Side-chain edits in a nanobody against a DUF695 protein

The starting design was a nanobody of 114 residues, modelled against a DUF695 domain-containing protein from Rhodocyclales. All structures and binding effects described here were computed, and none was measured.

Target: MKLPIPRCLIHWFGALLFFAWVPVCQAQTQSALGPWLILERNLNEQPEIVSVIRDLPSKDIQQRFPVLLKIMWGYEALPNGLPTERDLILARKLYSGLDSLVGEQGIHAMTRTGGGGRTMYYYVKEAGTLNKGIRAFFDAYPPISVKVVASKDPSWQRVREMLSAIKR

Starting nanobody: DVQLQESGGGLVQAGGSLRLSCAASGSSFRSGMVGWWRQAPGKEREFVARIWPIDGIYLADSVKGRFTISIDSAENTLALQMNRLKPEDTAVYYCFAIIKGFYWGQGTQVTVSS

Here is the predicted structure of the unmutated complex.
Amino acid sequence: MKLPIPRCLIHWFGALLFFAWVPVCQAQTQSALGPWLILERNLNEQPEIVSVIRDLPSKDIQQRFPVLLKIMWGYEALPNGLPTERDLILARKLYSGLDSLVGEQGIHAMTRTGGGGRTMYYYVKEAGTLNKGIRAFFDAYPPISVKVVASKDPSWQRVREMLSAIKR
Amino acid sequence: DVQLQESGGGLVQAGGSLRLSCAASGSSFRSGMVGWWRQAPGKEREFVARIWPIDGIYLADSVKGRFTISIDSAENTLALQMNRLKPEDTAVYYCFAIIKGFYWGQGTQVTVSS
Repeated sequence: MKLPIPRCLIHWFGALLFFAWVPVCQAQTQSALGPWLILERNLNEQPEIVSVIRDLPSKDIQQRFPVLLKIMWGYEALPNGLPTERDLILARKLYSGLDSLVGEQGIHAMTRTGGGGRTMYYYVKEAGTLNKGIRAFFDAYPPISVKVVASKDPSWQRVREMLSAIKR
Repeated sequence: DVQLQESGGGLVQAGGSLRLSCAASGSSFRSGMVGWWRQAPGKEREFVARIWPIDGIYLADSVKGRFTISIDSAENTLALQMNRLKPEDTAVYYCFAIIKGFYWGQGTQVTVSS
């Protein structure tokens, strides 16, 4: 059984954006954060799709999840660097698995897709055991090479920067 | 909170069969990705097989055709049936689950003598 899906209606989607974002609505309902913004940017003269929470959570929530965990991997890309439909179907499964793995240890706040690569941004309580689980997860779904980077970001500055850039 | 316990390991001659089981408490195996890894002495941990309801069954190439993975819903156990065992299959076998978190078992030793 699924919870009501948050609104997936986003301004300025190309045709690919309609295809790209239907698969991720299920994973995003677990964050208790919404609504989400989904938009296209120009990065190095190619499109980049950004999905980011519109509103930061309360300071209490931010303080509970002070570690930014970036999970990055590549996909088979169209000439413009965006994913094929097959890779979008795969990505939906990967989002679901990663959300399940992270569970109550974190919140998915942003995803960037473009240039043949995808980065998911989770704010987590701790990165230690999550790193091992993420590598094990991607090993169980080869051939996907994953890079995992953790850094302290107690004020959720990476999300604040993206939201500020969007509003300019 | 999920706890995993492997059983069924042991010593077996090459060409033989062995069945591993993993019992879970705290959650249902059907609700997540569940499977097996193994680690031979002095080697990196190696993926063996997994079941994921939204994606199905996936086995590593080294065990395809020889190993079968299944879930018994009534007993909430994960099984790995290992046939035509080879000395190269000698390892500690770990059950894992991704069910609102990531969990490993303690491991069970499988030794295949030539």

Residues are numbered sequentially along each chain, without an antibody numbering scheme. The nanobody lay across two helical stretches of the target, K93 to L101 and G133 to A140, and the loop residues Y141 and P142. Its CDR2 gathered around target K93 and Y141, its CDR3 and M33 of CDR1 covered the area from target S100 to F137, and framework residues W37 and F47 rested on target A136, D139 and A140. Each design was made from, and compared with, the best one so far, called the template.

Design 1. The edit D55V replaced a CDR2 aspartate that formed a salt bridge with target K93 and a hydrogen bond with target Y141, while packing against both. The result was a large predicted loss, and the complex could not be modelled reliably. Valine can make neither polar interaction, which probably explains the loss.

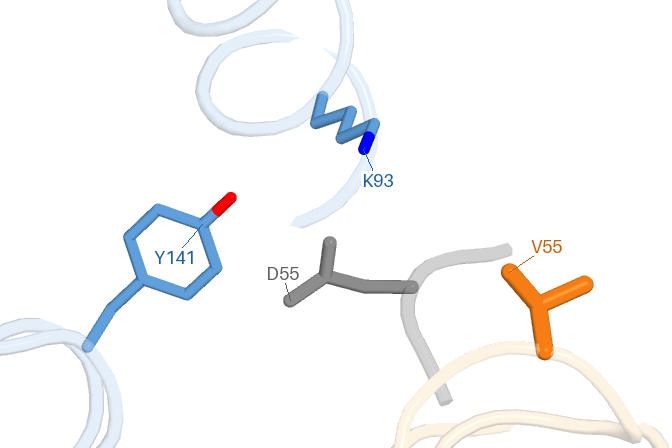
D55V laid onto the template's pose beside target K93 and Y141, with the old side chain gray, the new one orange and target residues blue. In every panel, a dashed line is a polar contact in that particular model; the text counts only contacts that most of the models share.

Design 2. R50Q and F96W were made together. R50, in CDR2, hydrogen-bonded to the backbone of target A140 and packed against A140 and Y141, while F96, in CDR3, only grazed A140. The design ranked far lower and had no dependable pose. Glutamine may have been too short, or tryptophan too bulky, but this pair could not separate the two effects.

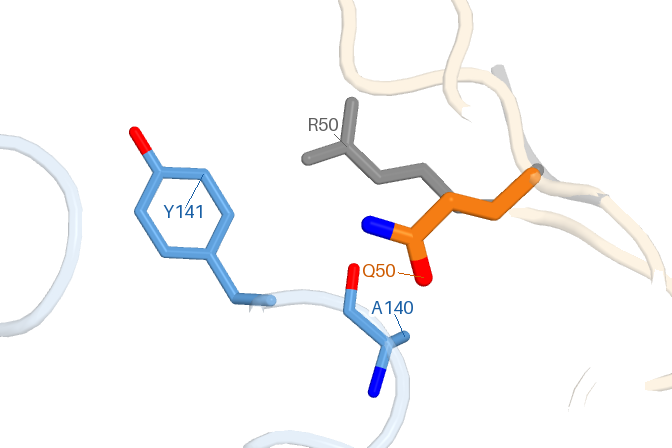
R50Q laid onto the template's pose, with target A140 and Y141.

Design 3. G101E put a charged side chain on a CDR3 glycine whose backbone hydrogen-bonded to the backbone of target S100. Predicted binding was sharply reduced, leaving the placement uncertain. Such a close approach of two backbones may leave little room for a side chain, or may need a conformation that glycine adopts most easily.

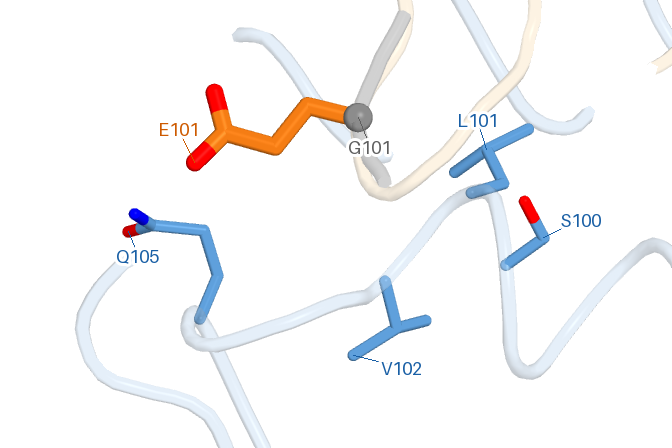
G101E laid onto the template's pose, with target S100, L101, V102 and Q105.

Design 4. Y58S removed a CDR2 aromatic ring that lay against target P142. The edit was predicted to be tolerated, with essentially no change in rank, and the template was retained. Serine merely brushed target A140, so the ring's contact with the proline apparently contributed little.

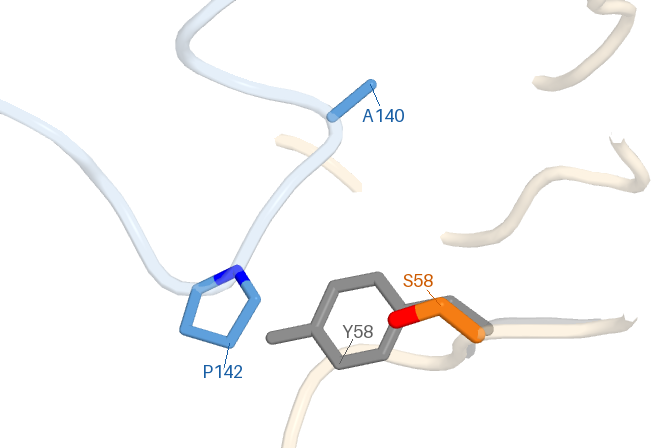
Y58S with target A140 and P142.

Design 5. D55L offered a larger hydrophobic residue in place of the aspartate paired with target K93 and Y141. It was predicted to be very damaging, and no convincing pose emerged. Leucine is closer to aspartate in shape than valine is, suggesting that both edits suffered from losing the carboxylate.

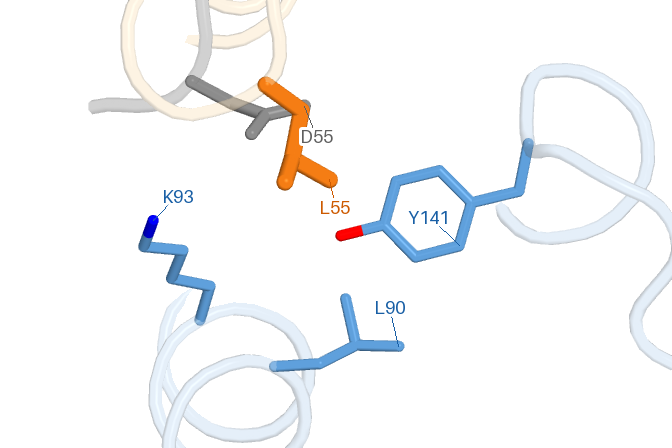
D55L with target L90, K93 and Y141.

Design 6. R50N shortened the arginine that reached target A140 and Y141, this time with no accompanying edit. A large predicted loss followed, with no trustworthy model of the complex. Asparagine can donate hydrogen bonds, but it lacks the charge and probably the reach of arginine.

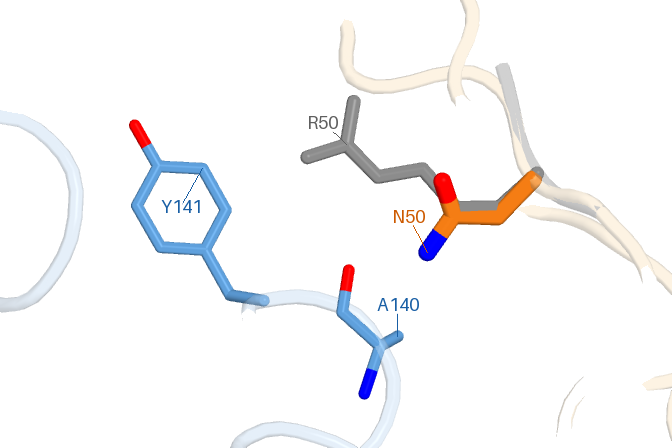
R50N laid onto the template's pose, with target A140 and Y141.

Design 7. K100D reversed the charge of a CDR3 lysine that hydrogen-bonded through its backbone to target S100. The design ranked lower, and its pose was uncertain. Aspartate has the same backbone groups, so that bond alone does not explain the result. Repulsion from nearby target E104 or a change in loop shape are possibilities.

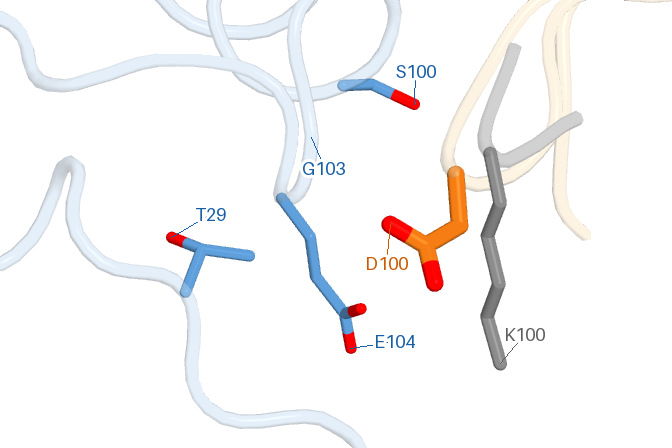
K100D with target T29, S100, G103 and E104.

Design 8. G101A added just a methyl group to the glycine bonded to the backbone of target S100. Predicted binding was reduced, though less than with glutamate, and the nanobody could not be placed reliably. A cost for even this small addition supported the idea that the position needs glycine's compactness or flexibility.

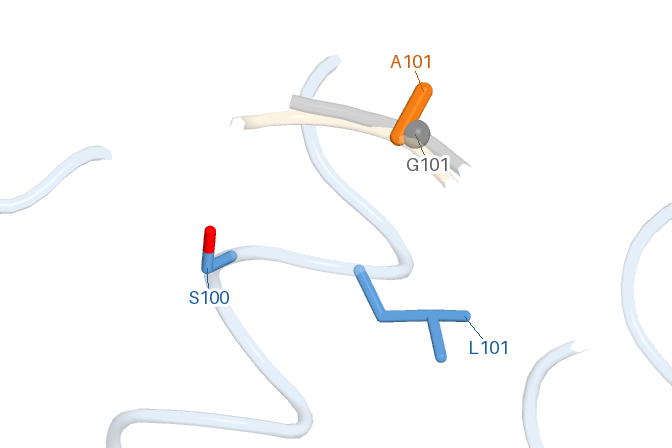
G101A with target S100 and L101.

Design 9. R50L exchanged the arginine on target A140 and Y141 for a purely hydrophobic residue. The design ranked far lower and yielded no credible pose. With the glutamine and asparagine designs, this suggested that the site favors a long, positively charged hydrogen-bond donor.

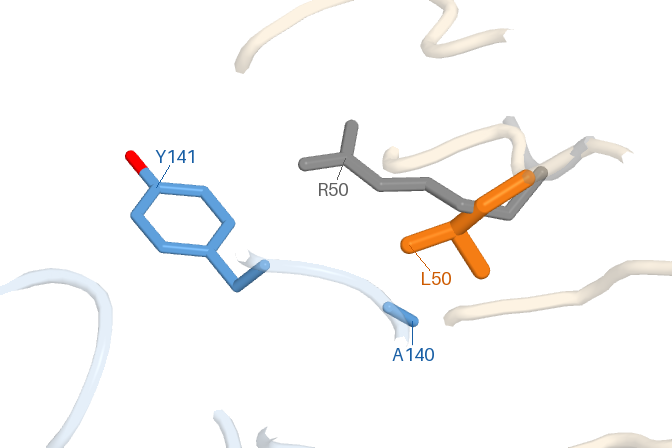
R50L laid onto the template's pose, with target A140 and Y141.

Design 10. I54G removed a CDR2 side chain that packed against target K93. The edit was predicted to be damaging, and the binding arrangement became uncertain. Isoleucine may support the hydrocarbon stem of the lysine beside its salt bridge, and glycine may also have loosened the loop.

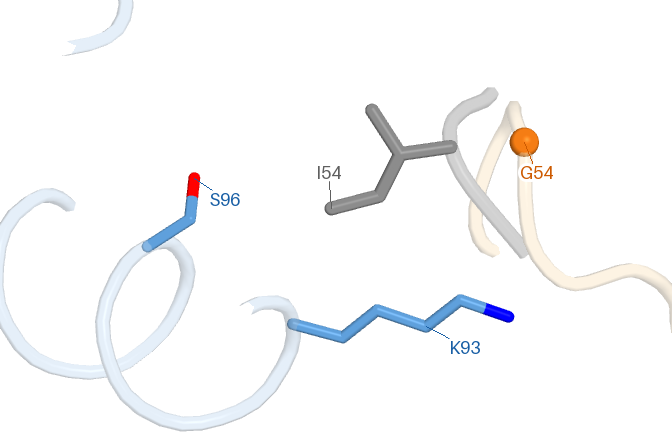
I54G with target K93 and S96.

Design 11. F96V shrank the CDR3 phenylalanine that had only marginal contact with target A140. It gave a predicted gain and became the template. Valine made no persistent contact with the target, but nanobody M33 gained packing on target A140, while W37 lost its packing on target D139. The benefit may have come indirectly, from neighboring side chains settling differently.

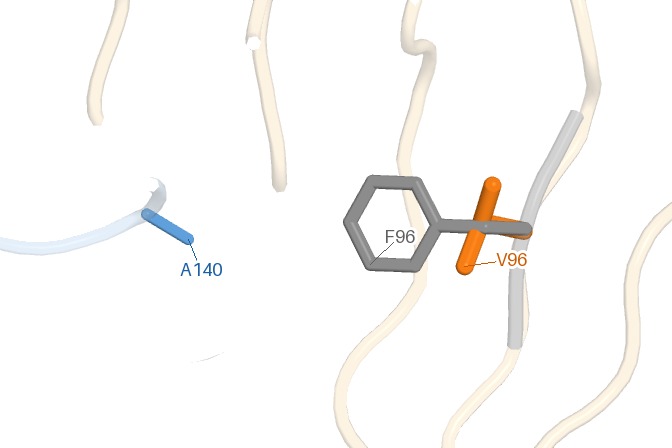
F96V with target A140.

Design 12. F102G, made on the V96 template, removed a CDR3 ring that packed against target G133 and A136. Predicted binding was greatly reduced, no pose was well supported, and F102 stayed. Glycine and alanine form a flat patch of helix that suits an aromatic ring, and this edit probably left it uncovered.

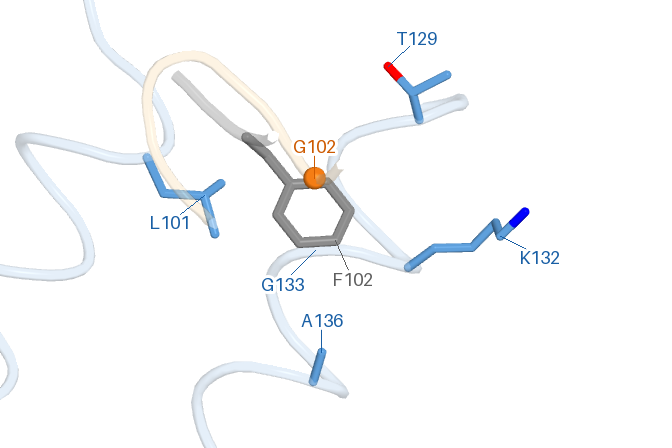
F102G with target L101, T129, K132, G133 and A136.

Design 13. I57T made a CDR2 residue smaller and more polar at a position with no lasting target contact. The edit was predicted to be advantageous and joined V96 in the template. Threonine also stayed clear of the target, although nanobody F102 gained packing on target K132. These contacts do not readily explain the gain.

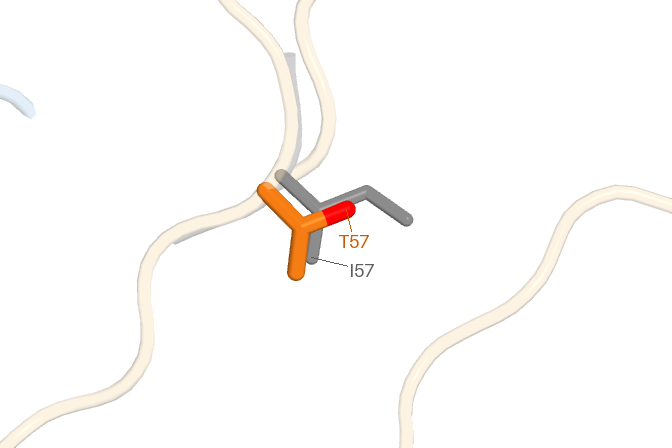
I57T, with no target residue close enough to be drawn.

Design 14. M33F and V96F were combined, enlarging the CDR1 methionine on target F137 and A140 and restoring phenylalanine where valine had no steady contact. The design ranked higher, and both edits were carried forward with T57. F33 kept the methionine's partners, while F96 now packed on target G133 and A136. Nanobody F102 left target K132 and gained T129 and L130. Nanobody W37 gained a hydrogen bond to target D139 but lost packing on A140, and R50 lost its bond to the A140 backbone. The two rings may have covered the helix more fully, though neither edit can be credited alone.

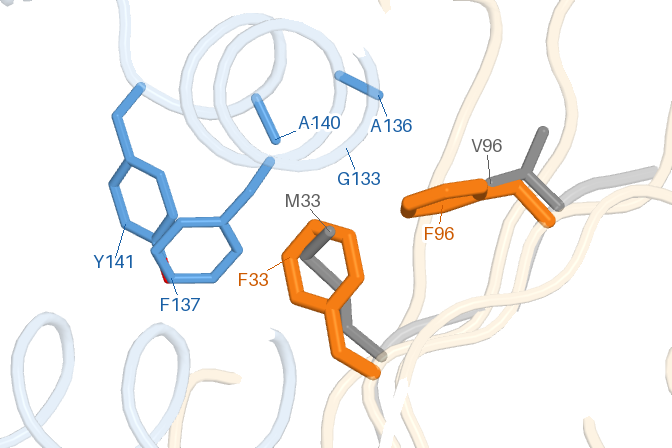
M33F and V96F with target G133, A136, F137, A140 and Y141.

Design 15. F96T replaced the ring now resting on target G133 and A136 with a small polar side chain. This brought a large predicted loss and no reliable pose. The similarly sized valine had been favorable alongside M33, so either the ring had become important in the rearranged interface or the hydroxyl group was poorly suited to the site.

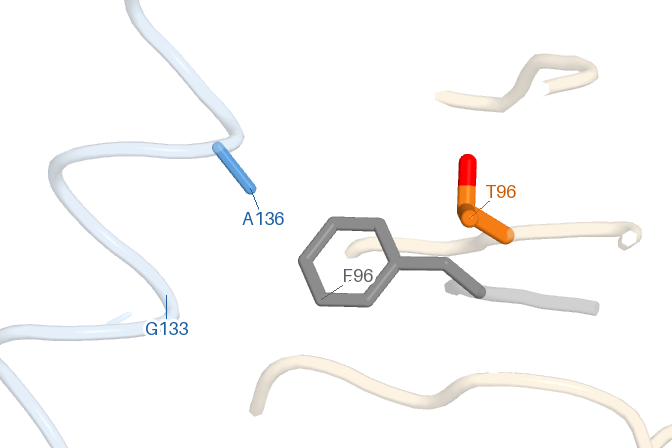
F96T with target G133 and A136.

Design 16. F33H and G101A together altered the ring on target F137 and A140 and the glycine bonded to target S100. The pair was predicted to be very damaging, and the complex was poorly defined. G101A had already lowered the rank of an earlier template. A polar histidine on a hydrophobic patch may have added to the cost, but its effect was not isolated.

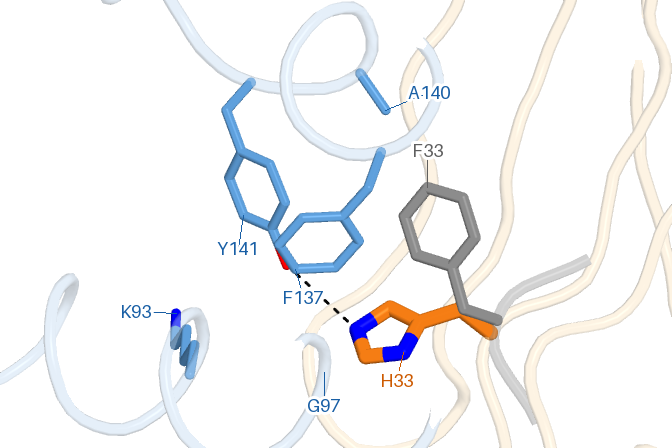
F33H with target K93, G97, F137, A140 and Y141.

Design 17. F102G was made on the template carrying F33, T57 and F96, where F102 packed against target L101, T129, L130 and G133. Predicted binding was improved, and the edit was kept. Glycine barely reached target L101, while framework W104 gained packing on target K132. Framework R45 also came near K132, a pairing of like charges unlikely to help. The contrast with design 12 plausibly arose because F96 now covered target G133 and A136, making the second ring dispensable and its removal an opening for W104.

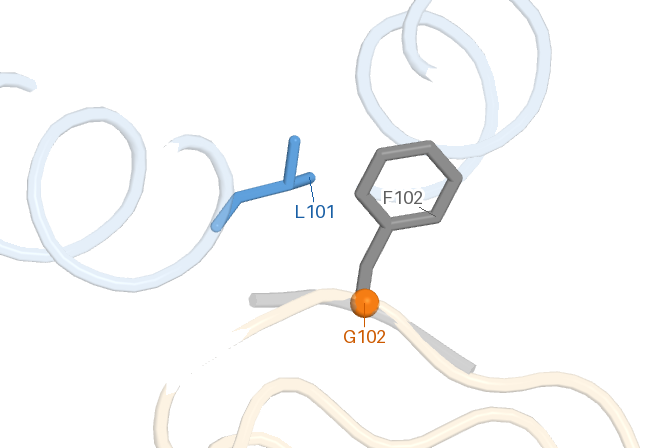
F102G with target L101, the old nanobody laid onto the new pose.

Design 17 was the best overall and ranked far higher than the starting design, with a confidently predicted interface. It differed by M33F, I57T and F102G, position 96 having returned to phenylalanine.

Final nanobody: DVQLQESGGGLVQAGGSLRLSCAASGSSFRSGFVGWWRQAPGKEREFVARIWPIDGTYLADSVKGRFTISIDSAENTLALQMNRLKPEDTAVYYCFAIIKGGYWGQGTQVTVSS

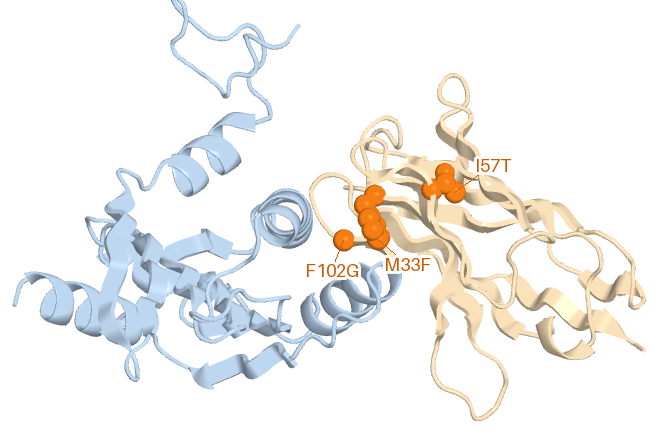
The final complex, with the target pale blue, the nanobody pale orange and side chains that differ from the start as orange spheres.

The predictions favored a polar anchor in CDR2. Target K93 and Y141 were best served by aspartate at nanobody position 55, with W52 and I54 packing alongside. Arginine was preferred at position 50, where it packed on target A140 and, in the final model, hydrogen-bonded to Y141. In CDR3, glycine at 101 suited the close backbone contact with target S100, and lysine was preferred to aspartate at 100.

Beside these, the predictions favored hydrophobic cover for the target's helices: nanobody F33 on F137 and A140, F96 on G133 and A136, and I98 on S100, L101 and F137. Framework W37, F47 and W104 extended that cover in the model, although they, like W52 and I98, were never edited. Threonine was favored at 57 for unclear reasons, and position 58 did not need its ring.

The predictions argued against hydrophobic replacements at 55, shorter neutral residues at 50, glycine at 54, threonine at 96 and added side chains at 101. They also argued against leaving target G133 and A136 without an aromatic partner: glycine at nanobody position 102 was favored only in the design where F96 covered that patch.